Antibody Fv variants against the YdaS antitoxin

The site on YdaS, the antitoxin of a YdaST toxin-antitoxin system from Novosphingobium, crowds arginines and acidic residues onto short stretches of helix and the loop between them. A binder that covers these groups strips away their water and must offer something in return, while also fitting the nonpolar surface among them. All structures and binding effects described here come from computation, not from experiment.

Target sequence: MRMDHQTIITDLGGIRALARKLGHNSHTTVQAWFDRNRIPLDRWEEVLGAAKNEGSALSVSDLLPQELRDAAA

Starting Fv: VH: EVQLVQSGPEVKKPGASIKVSCRASGYTFTSFDITWVRQAPGQGLEWMGWIVPSNGATNSAQKFQGRVTMTTDTSTSTAYMEVRSLRSDDTAVYYCARDNSGYYLPSGIDYWGQGTLVTVSS VL: DIVMTQSPLSLPVTLGQPASISCRSSRGLGSPSSTNYLNWFQQRPGQSPRRLIHNASNRDSGVPDRFSGSGSRTDFTLKISRVEAEDVGVYYCMQFEDPPYTFGQGTKVEIK

Predicted starting complex, target first:
């Protein structure tokens, strides 16, 4: 089941909390992901890592937007 | 082909407002952001902010917060940027640009409008 | 804010000779698993900026192969292997890692 990325960020504690879990110097990068409702693909590994460290079941399939699945066809 | 066509040059007095339009074509307007950048005469490029057409979210550089409003009209694929309380040091060419930084394989700013010269003089 | 520092700011070049422009960021761009979030733009006199290079090293479609980008993290370079008259203009790097997005000061390339 696909979740929108704003919901994923909220579920990981919100913008500032996720930024801290990722080791970012400030919240502004995660704020941009939230505002755009899109976490760039090359950031997924660090987000999944942070989720795993707090016991979340978040997976790659939760992050996949429909257009990425359609591009494989 | 991707095109961003901006409104024409304007002359304004200090204290007035200016609203620059940017009409996009050649792509799905709501799939990319619009970034605004300005360039004072003989100076470098200065990022002003972006707007996300799909949800209306904005991000502005600190120096512009409170004076700049960015909006879109998705039915006409047009972005707008308004600067209020104009001062002489707001004289610049104002650019809109398509911003691919929010895409899943981001590549930054890829296409620029032709620019809108705004001259603020008494 | 990430500060982008270009050098040189003025670059007079003989036609047919190489040119090299440096861009340094105050913080690393990209994650360990990601590409560098840096664009290079060319602004010819009287024109809008045009993107030459995206993500540090990827030449845009229609950009001559004498232009190349390299570097990573904090140190980036734009090279022109053989400068032509049409290459006159100002070149800017820009980071899009973290808002506010910031540009280098620009490097003015001119034929001497």
């Amino acid at each position: 089941m696909r979740m929108d990325h704003q919901t994923i960020i909220t579920d990981l504690g919100g913008i500032r909390a996720l930024a801290r879990k990722l080791g970012h110097n400030s919240h502004t990068t995660v704020q941009a992901w939230f505002d755009r409702n899109r976490i760039p693909l090359d950031r997924w590994e660090e987000v999944l890592g942070a989720a795993k460290n707090e016991g979340s079941a978040l997976s790659v399939s939760d992050l996949l937007p429909q257009e990425l699945r359609d591009a494989a066809a | 082909e991707v095109q961003l066509v901006q409104s024409g040059p304007e002359v304004k007095k200090p204290g007035a407002s200016i609203k620059v339009s940017c009409r996009a074509s050649g792509y799905t307007f709501t799939s990319f952001d619009i970034t605004w950048v300005r360039q004072a005469p003989g100076q470098g490029l200065e990022w002003m902010g972006w707007i996300v057409p799909s949800n209306g979210a904005t991000n502005s550089a600190q120096k512009f917060q409170g004076r700049v409003t960015m909006t879109t009209d998705t039915s006409t694929s047009t972005a707008y940027m308004e600067v209020r309380s104009l001062r002489s040091d707001d004289t610049a060419v104002y650019y809109c640009a398509r911003d691919n930084s929010g895409y899943y394989l981001p590549s930054g700013i890829d296409y620029w409008g032709q620019g809108t010269l705004v001259t603020v003089s008494s | 804010d990430i500060v982008m520092t270009q050098s040189p700011l003025s670059l007079p070049v003989t036609l047919g000779q190489p040119a090299s422009i440096s861009c340094r960021s105050s913080r690393g761009l990209g994650s360990p698993s990601s590409t560098n979030y840096l664009n290079w733009f060319q602004q010819r006199p009287g024109q809008s900026p045009r993107r030459l290079i995206h993500n540090a090293s990827n030449r845009d479609s229609g950009v001559p192969d004498r232009f190349s980008g390299s570097g990573s993290r904090t140190d980036f370079t734009l090279k022109i292997s053989r400068v032509e008259a049409e290459d006159v203009g100002v070149y800017y790097c820009m980071q899009f890692e973290d808002p506010p997005y910031t540009f280098g000061q620009g490097t003015k390339v001119e034929i001497k």

Binder residues are marked HC (heavy chain) or LC (light chain), and unmarked residues belong to the target. Numbering is sequential along each chain and follows no antibody scheme.

In the starting model, HC Asp33 and HC Asp99 form salt bridges with Arg36, LC Tyr101 hydrogen-bonds to it, and HC Trp50 and HC Val52 lie against it. CDR-H3 runs along the target from Arg38 to Leu41. LC Tyr37 hydrogen-bonds to Asp42, LC Glu97 pairs with Arg43, and LC Asp98 hydrogen-bonds to Thr28 and Thr29.

1. LC Ser34→Tyr scores about level with the starting design and is not kept. The CDR-L1 serine rests against Asp42, and so does the tyrosine. LC Tyr37 picks up a hydrogen bond to Arg43, but the new ring finds no further partner of its own, suggesting that this position has room for bulk and little use for it.

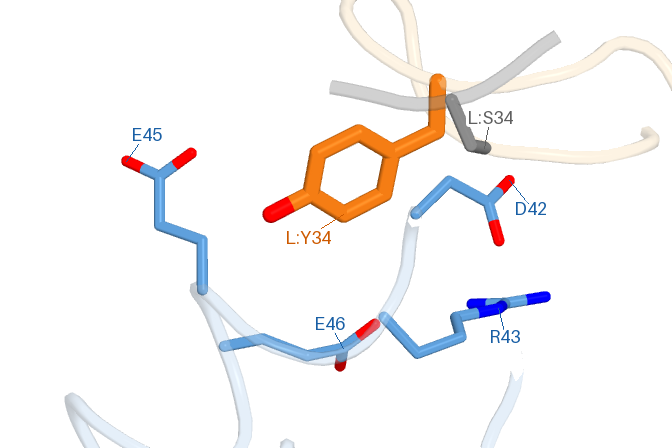
LC Ser34→Tyr near Asp42, Arg43, Glu45 and Glu46, with the old side chain gray, the new one orange and target residues blue. The close-ups each come from a single predicted structure, whose polar contacts are dashed; the description keeps to bonds found in a majority of the models.

2. HC Ser31→Asp scores below the starting design, which stays in place. The serine, in CDR-H1, only grazes Arg38. An acid near an arginine might seem attractive, yet the variant cannot be placed reliably on the target. So faint an original contact does not explain the drop.

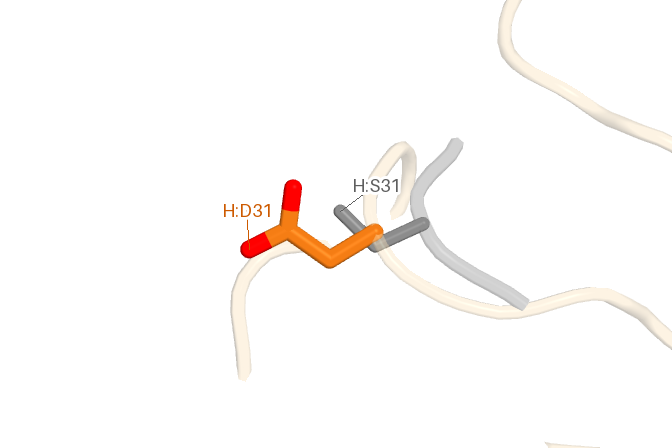
HC Ser31→Asp, with no target residue near enough to be drawn.

3. With HC Asp33→Gly, the variant falls below the starting design and is dropped. The substitution removes a CDR-H1 salt bridge to Arg36, and no dependable model of the complex results. Glycine takes away both the charge and the volume of the side chain and makes the backbone more flexible, so this variant alone cannot say which change matters.

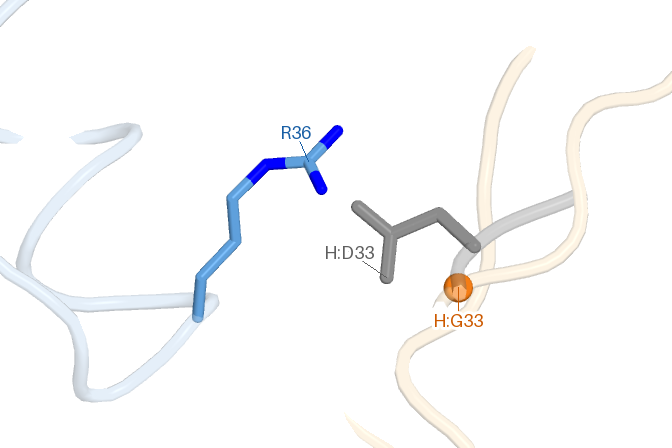
HC Asp33→Gly beside Arg36.

4. HC Asp33→Leu leaves the score about unchanged, and the aspartate is retained. Leucine lies against Arg36 in place of the salt bridge. HC Asp99 also loses its bridge to that arginine, while HC Ser101 comes into contact with it. Read together with the glycine variant, this suggests that filling the space beside Arg36 matters more than supplying a charge. Arginine's aliphatic stem and flat guanidinium group can both accept nonpolar neighbors.

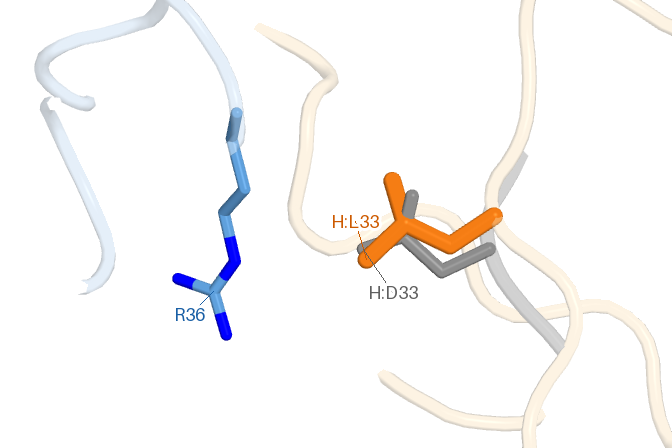
HC Asp33→Leu beside Arg36.

5. The HC Val52→Asn variant scores below the starting design and is set aside. The CDR-H2 valine sits against Arg36, whereas the asparagine variant has no trustworthy bound arrangement. The two side chains are similar in size, so a plausible cause is polarity: an amide is costly to bury unless it finds hydrogen-bond partners.

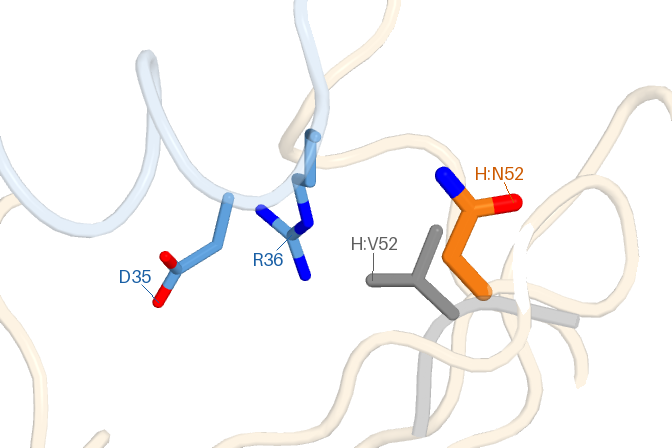
HC Val52→Asn near Asp35 and Arg36.

6. LC Tyr37→Arg scores above the starting design and becomes the best design so far. In CDR-L1, the tyrosine touches and hydrogen-bonds to Asp42, and the arginine replaces this with a salt bridge. It also brings a positive charge close to Arg43, and the backbone hydrogen bond from HC Gly102 to Arg38 disappears. The likely reading is that a charged partner for Asp42 outweighs both costs.

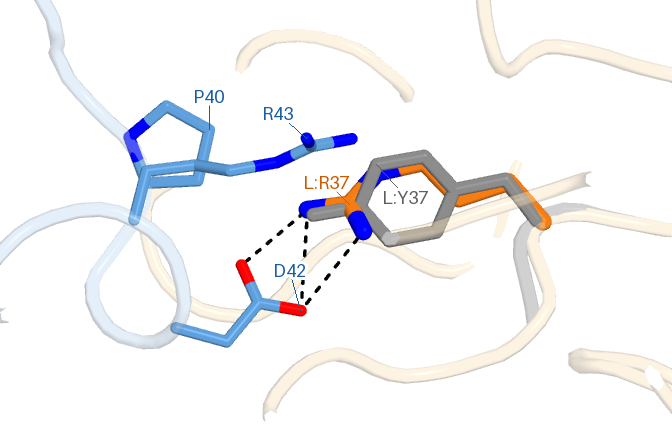
LC Tyr37→Arg with Pro40, Asp42 and Arg43.

7. Together, LC Thr35→Asn, LC Arg37→Ser and LC Tyr101→Met score far below the best design so far, and none is kept. Beforehand, LC Thr35 hydrogen-bonds to Asp42 through backbone and side chain, LC Arg37 forms its salt bridge there, and LC Tyr101 in CDR-L3 hydrogen-bonds to Arg36. Afterward, the prediction fails to settle on a convincing complex. Disturbing the polar partners of Asp42 and Arg36 at once could account for the large fall, but the blame cannot be divided among the substitutions.

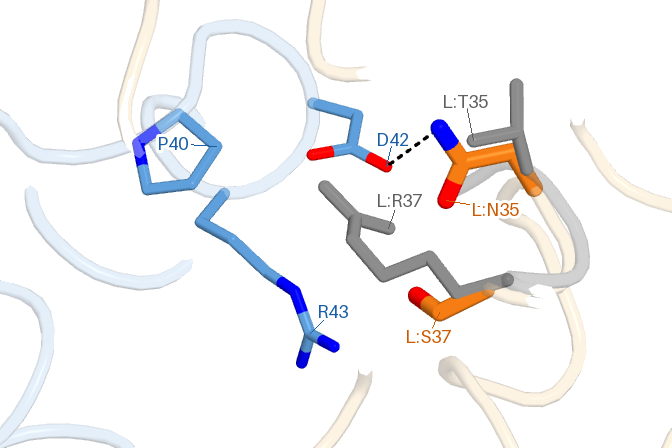
LC Arg37→Ser and LC Thr35→Asn with Pro40, Asp42 and Arg43.

8. HC Ala57→Met, LC Arg27→Thr and LC Ser34→Val together score on a par with the best design so far and are not carried forward. The methionine in CDR-H2 meets Asp35 just as the alanine does. The threonine gives up a marginal contact with Asn25, and the valine touches Arg43 as well as Asp42. Extra nonpolar material beside these charged residues seems to bring little, although opposing effects could be hidden in the combination.

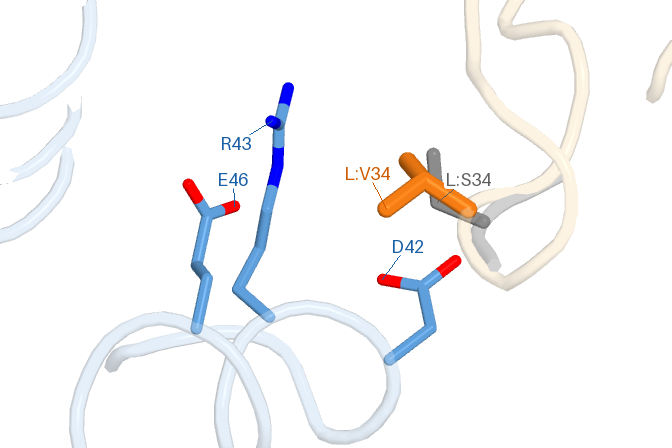
LC Ser34→Val near Asp42, Arg43 and Glu46.

9. HC Ser101→Trp lifts the score above the best design so far and is adopted, joining LC Arg37. Where the CDR-H3 serine only brushes Arg36, the tryptophan lies against Trp33, Arg36, Arg38 and Pro40 and hydrogen-bonds to the Arg38 backbone. Elsewhere, HC Leu105 reaches Asp42 and LC Ser31 hydrogen-bonds to Glu46. An indole probably suits this spot because it offers a broad face to arginine and proline side chains while carrying a hydrogen-bond donor of its own.

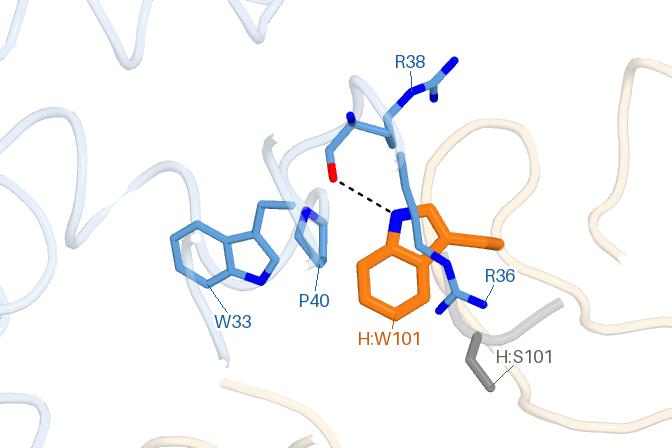
HC Ser101→Trp with Trp33, Arg36, Arg38 and Pro40.

10. The combination of HC Ser31→Thr, LC Ser33→Tyr and LC Glu97→Asp scores below the best design so far and is discarded. HC position 31 has no lasting target contact with either side chain. LC position 33 stays at the fringe, skimming Asp42 and Glu45 instead of Asp42 and Glu46. The shorter acid in CDR-L3 still pairs with Arg43, but HC Trp101 loses its hydrogen bond to the Arg38 backbone. That indirect loss may contribute, though it cannot be traced to any one substitution.

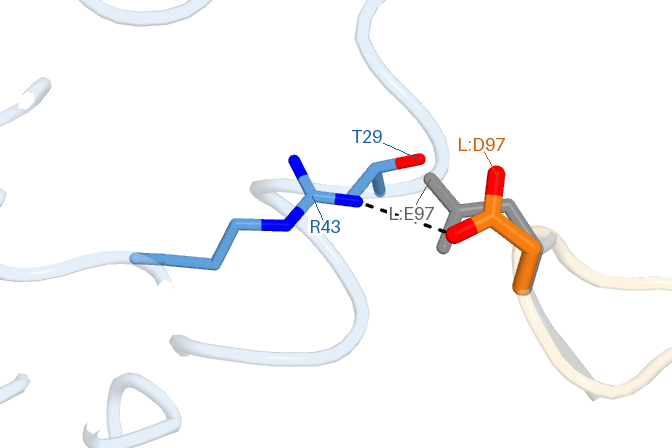
LC Glu97→Asp with Thr29 and Arg43.

11. LC Ser31→Gly makes no appreciable difference to the score, so the serine stays. This CDR-L1 residue rests on Arg43 and hydrogen-bonds to Glu46, while glycine keeps only a faint contact with each. The bond to Glu46 appears dispensable, perhaps because water can serve the glutamate about as well.

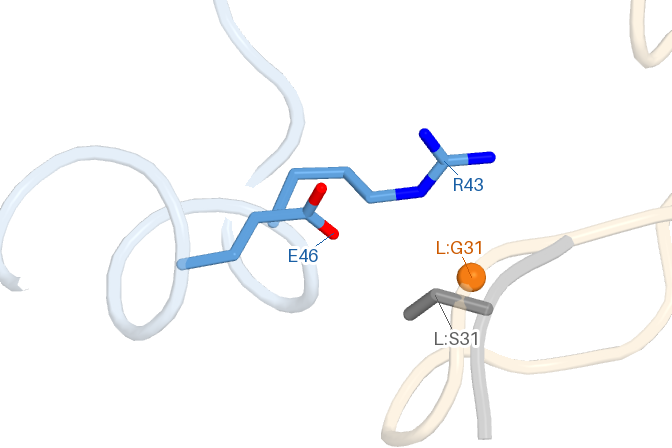
LC Ser31→Gly near Arg43 and Glu46.

12. A variant carrying HC Trp101→Gly, HC Tyr104→Phe and HC Pro106→Tyr lands below the best design so far and is not kept. Glycine makes a backbone hydrogen bond to Arg38 but loses all the surface that the indole covered. Phenylalanine still touches Leu68, while the backbone pairing with Leu41 passes from HC position 104 to HC Tyr103, which also meets Arg38. The new HC Tyr106 keeps the contact with Pro40 and hydrogen-bonds to Arg36. LC Glu97 gains a backbone hydrogen bond to Thr29, and HC Leu105 leaves Asp42. Given variant 9, losing the indole is a likely cost that the new bonds do not repay, although the other two substitutions may share in the drop.

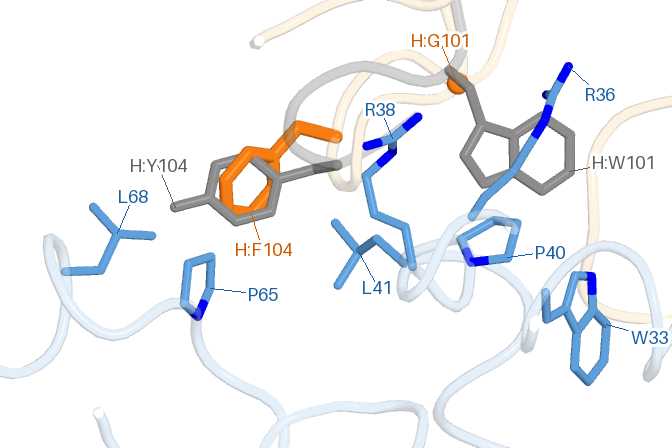
HC Trp101→Gly and HC Tyr104→Phe with Trp33, Arg36, Arg38, Pro40, Leu41, Pro65 and Leu68.

13. HC Leu105→Lys scores below the best design so far, and the leucine remains. Although the CDR-H3 leucine lies against Asp42, lysine forms no salt bridge there and holds no persistent contact with the target. HC Tyr103 gains a contact with Arg38. Asp42 is already paired with LC Arg37, so another cation may have little to gain while giving up the leucine's close fit.

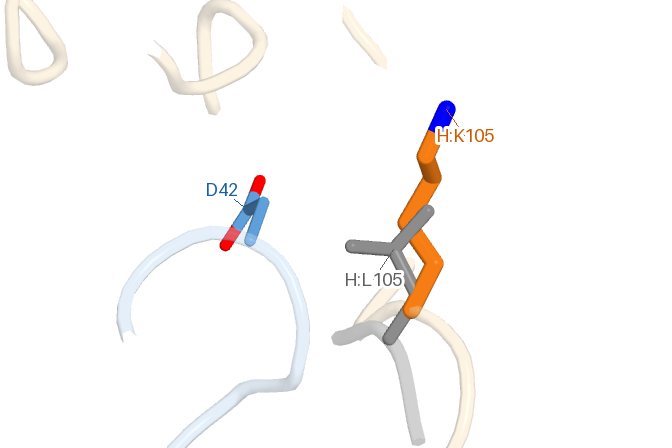
HC Leu105→Lys near Asp42.

14. HC Gly102→Ala, LC Ser34→Gly and LC Asn58→Ile jointly score above the best design so far, and all are carried forward. The alanine loses the glycine's slight contact with Arg38, and LC position 58, in CDR-L2, stays clear of the target before and after. LC Gly34 only skims Asp42, where serine rested against it and hydrogen-bonded to Arg43. HC Tyr103 now pairs backbone to backbone with Leu41, and LC Ser31 trades its bond to Glu46 for one to the Asp42 backbone. The contacts of HC Trp101 with Trp33 and of HC Leu105 with Asp42 are lost. Since no substituted residue gains a contact, the benefit may come from how the loops settle. The contacts do not establish this or single out a substitution.

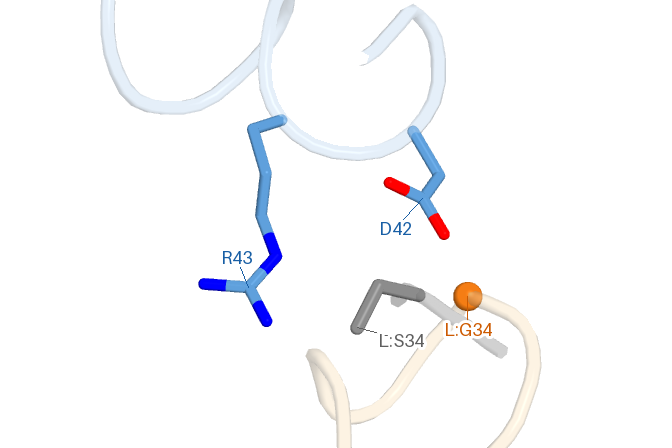
LC Ser34→Gly near Asp42 and Arg43.

15. LC Pro32→Arg scores much the same as the best design so far and is not adopted. Neither side chain at this CDR-L1 position keeps a regular contact with the target, so the added charge has no evident partner.

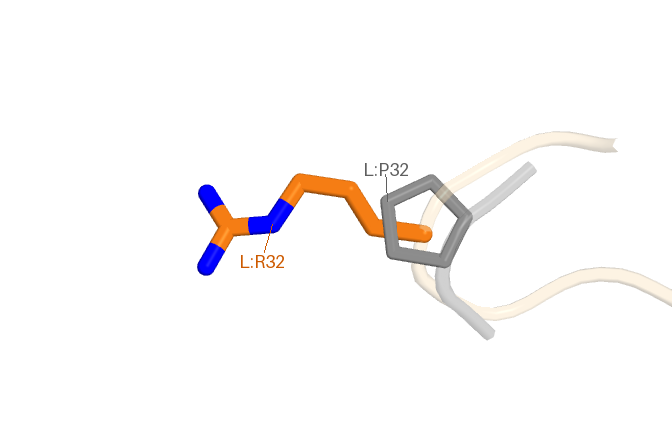
LC Pro32→Arg, with no target residue near enough to be drawn.

The best design overall is variant 14, which carries HC Ser101→Trp, HC Gly102→Ala, LC Ser34→Gly, LC Tyr37→Arg and LC Asn58→Ile. It scores far above the starting design, and its interface is predicted with moderate confidence.

Final Fv: VH: EVQLVQSGPEVKKPGASIKVSCRASGYTFTSFDITWVRQAPGQGLEWMGWIVPSNGATNSAQKFQGRVTMTTDTSTSTAYMEVRSLRSDDTAVYYCARDNWAYYLPSGIDYWGQGTLVTVSS VL: DIVMTQSPLSLPVTLGQPASISCRSSRGLGSPSGTNRLNWFQQRPGQSPRRLIHNASIRDSGVPDRFSGSGSRTDFTLKISRVEAEDVGVYYCMQFEDPPYTFGQGTKVEIK

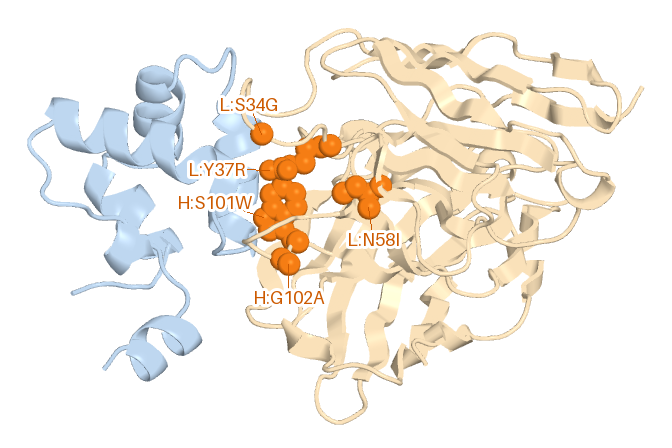
The final complex, with the target pale blue, the binder pale orange and side chains that differ from the start shown as orange spheres.

The predictions favor a binder that encloses Arg36 and gives Asp42 a positive partner. Around Arg36, they favor a large aromatic side chain at HC 101 that also covers Arg38 and Pro40, a nonpolar one at HC 52, and a side chain that fills HC 33, where aspartate and leucine do about equally well. At Asp42 they favor arginine at LC 37, accompanied by a backbone hydrogen bond from LC Thr35.

The final model also retains HC Trp50, HC Asp99 and LC Tyr101 at Arg36, LC Glu97 at Arg43, LC Asp98 at Thr28 and Thr29, and a backbone pairing between CDR-H3 and Leu41, though no variant isolates their worth. The predictions show little return from bulk at LC 34, charge at LC 32 or a hydrogen bond to Glu46. They disfavor glycine at HC 33, asparagine at HC 52, aspartate at HC 31, lysine at HC 105, and replacing the light chain's polar partners of Asp42 and Arg36 together.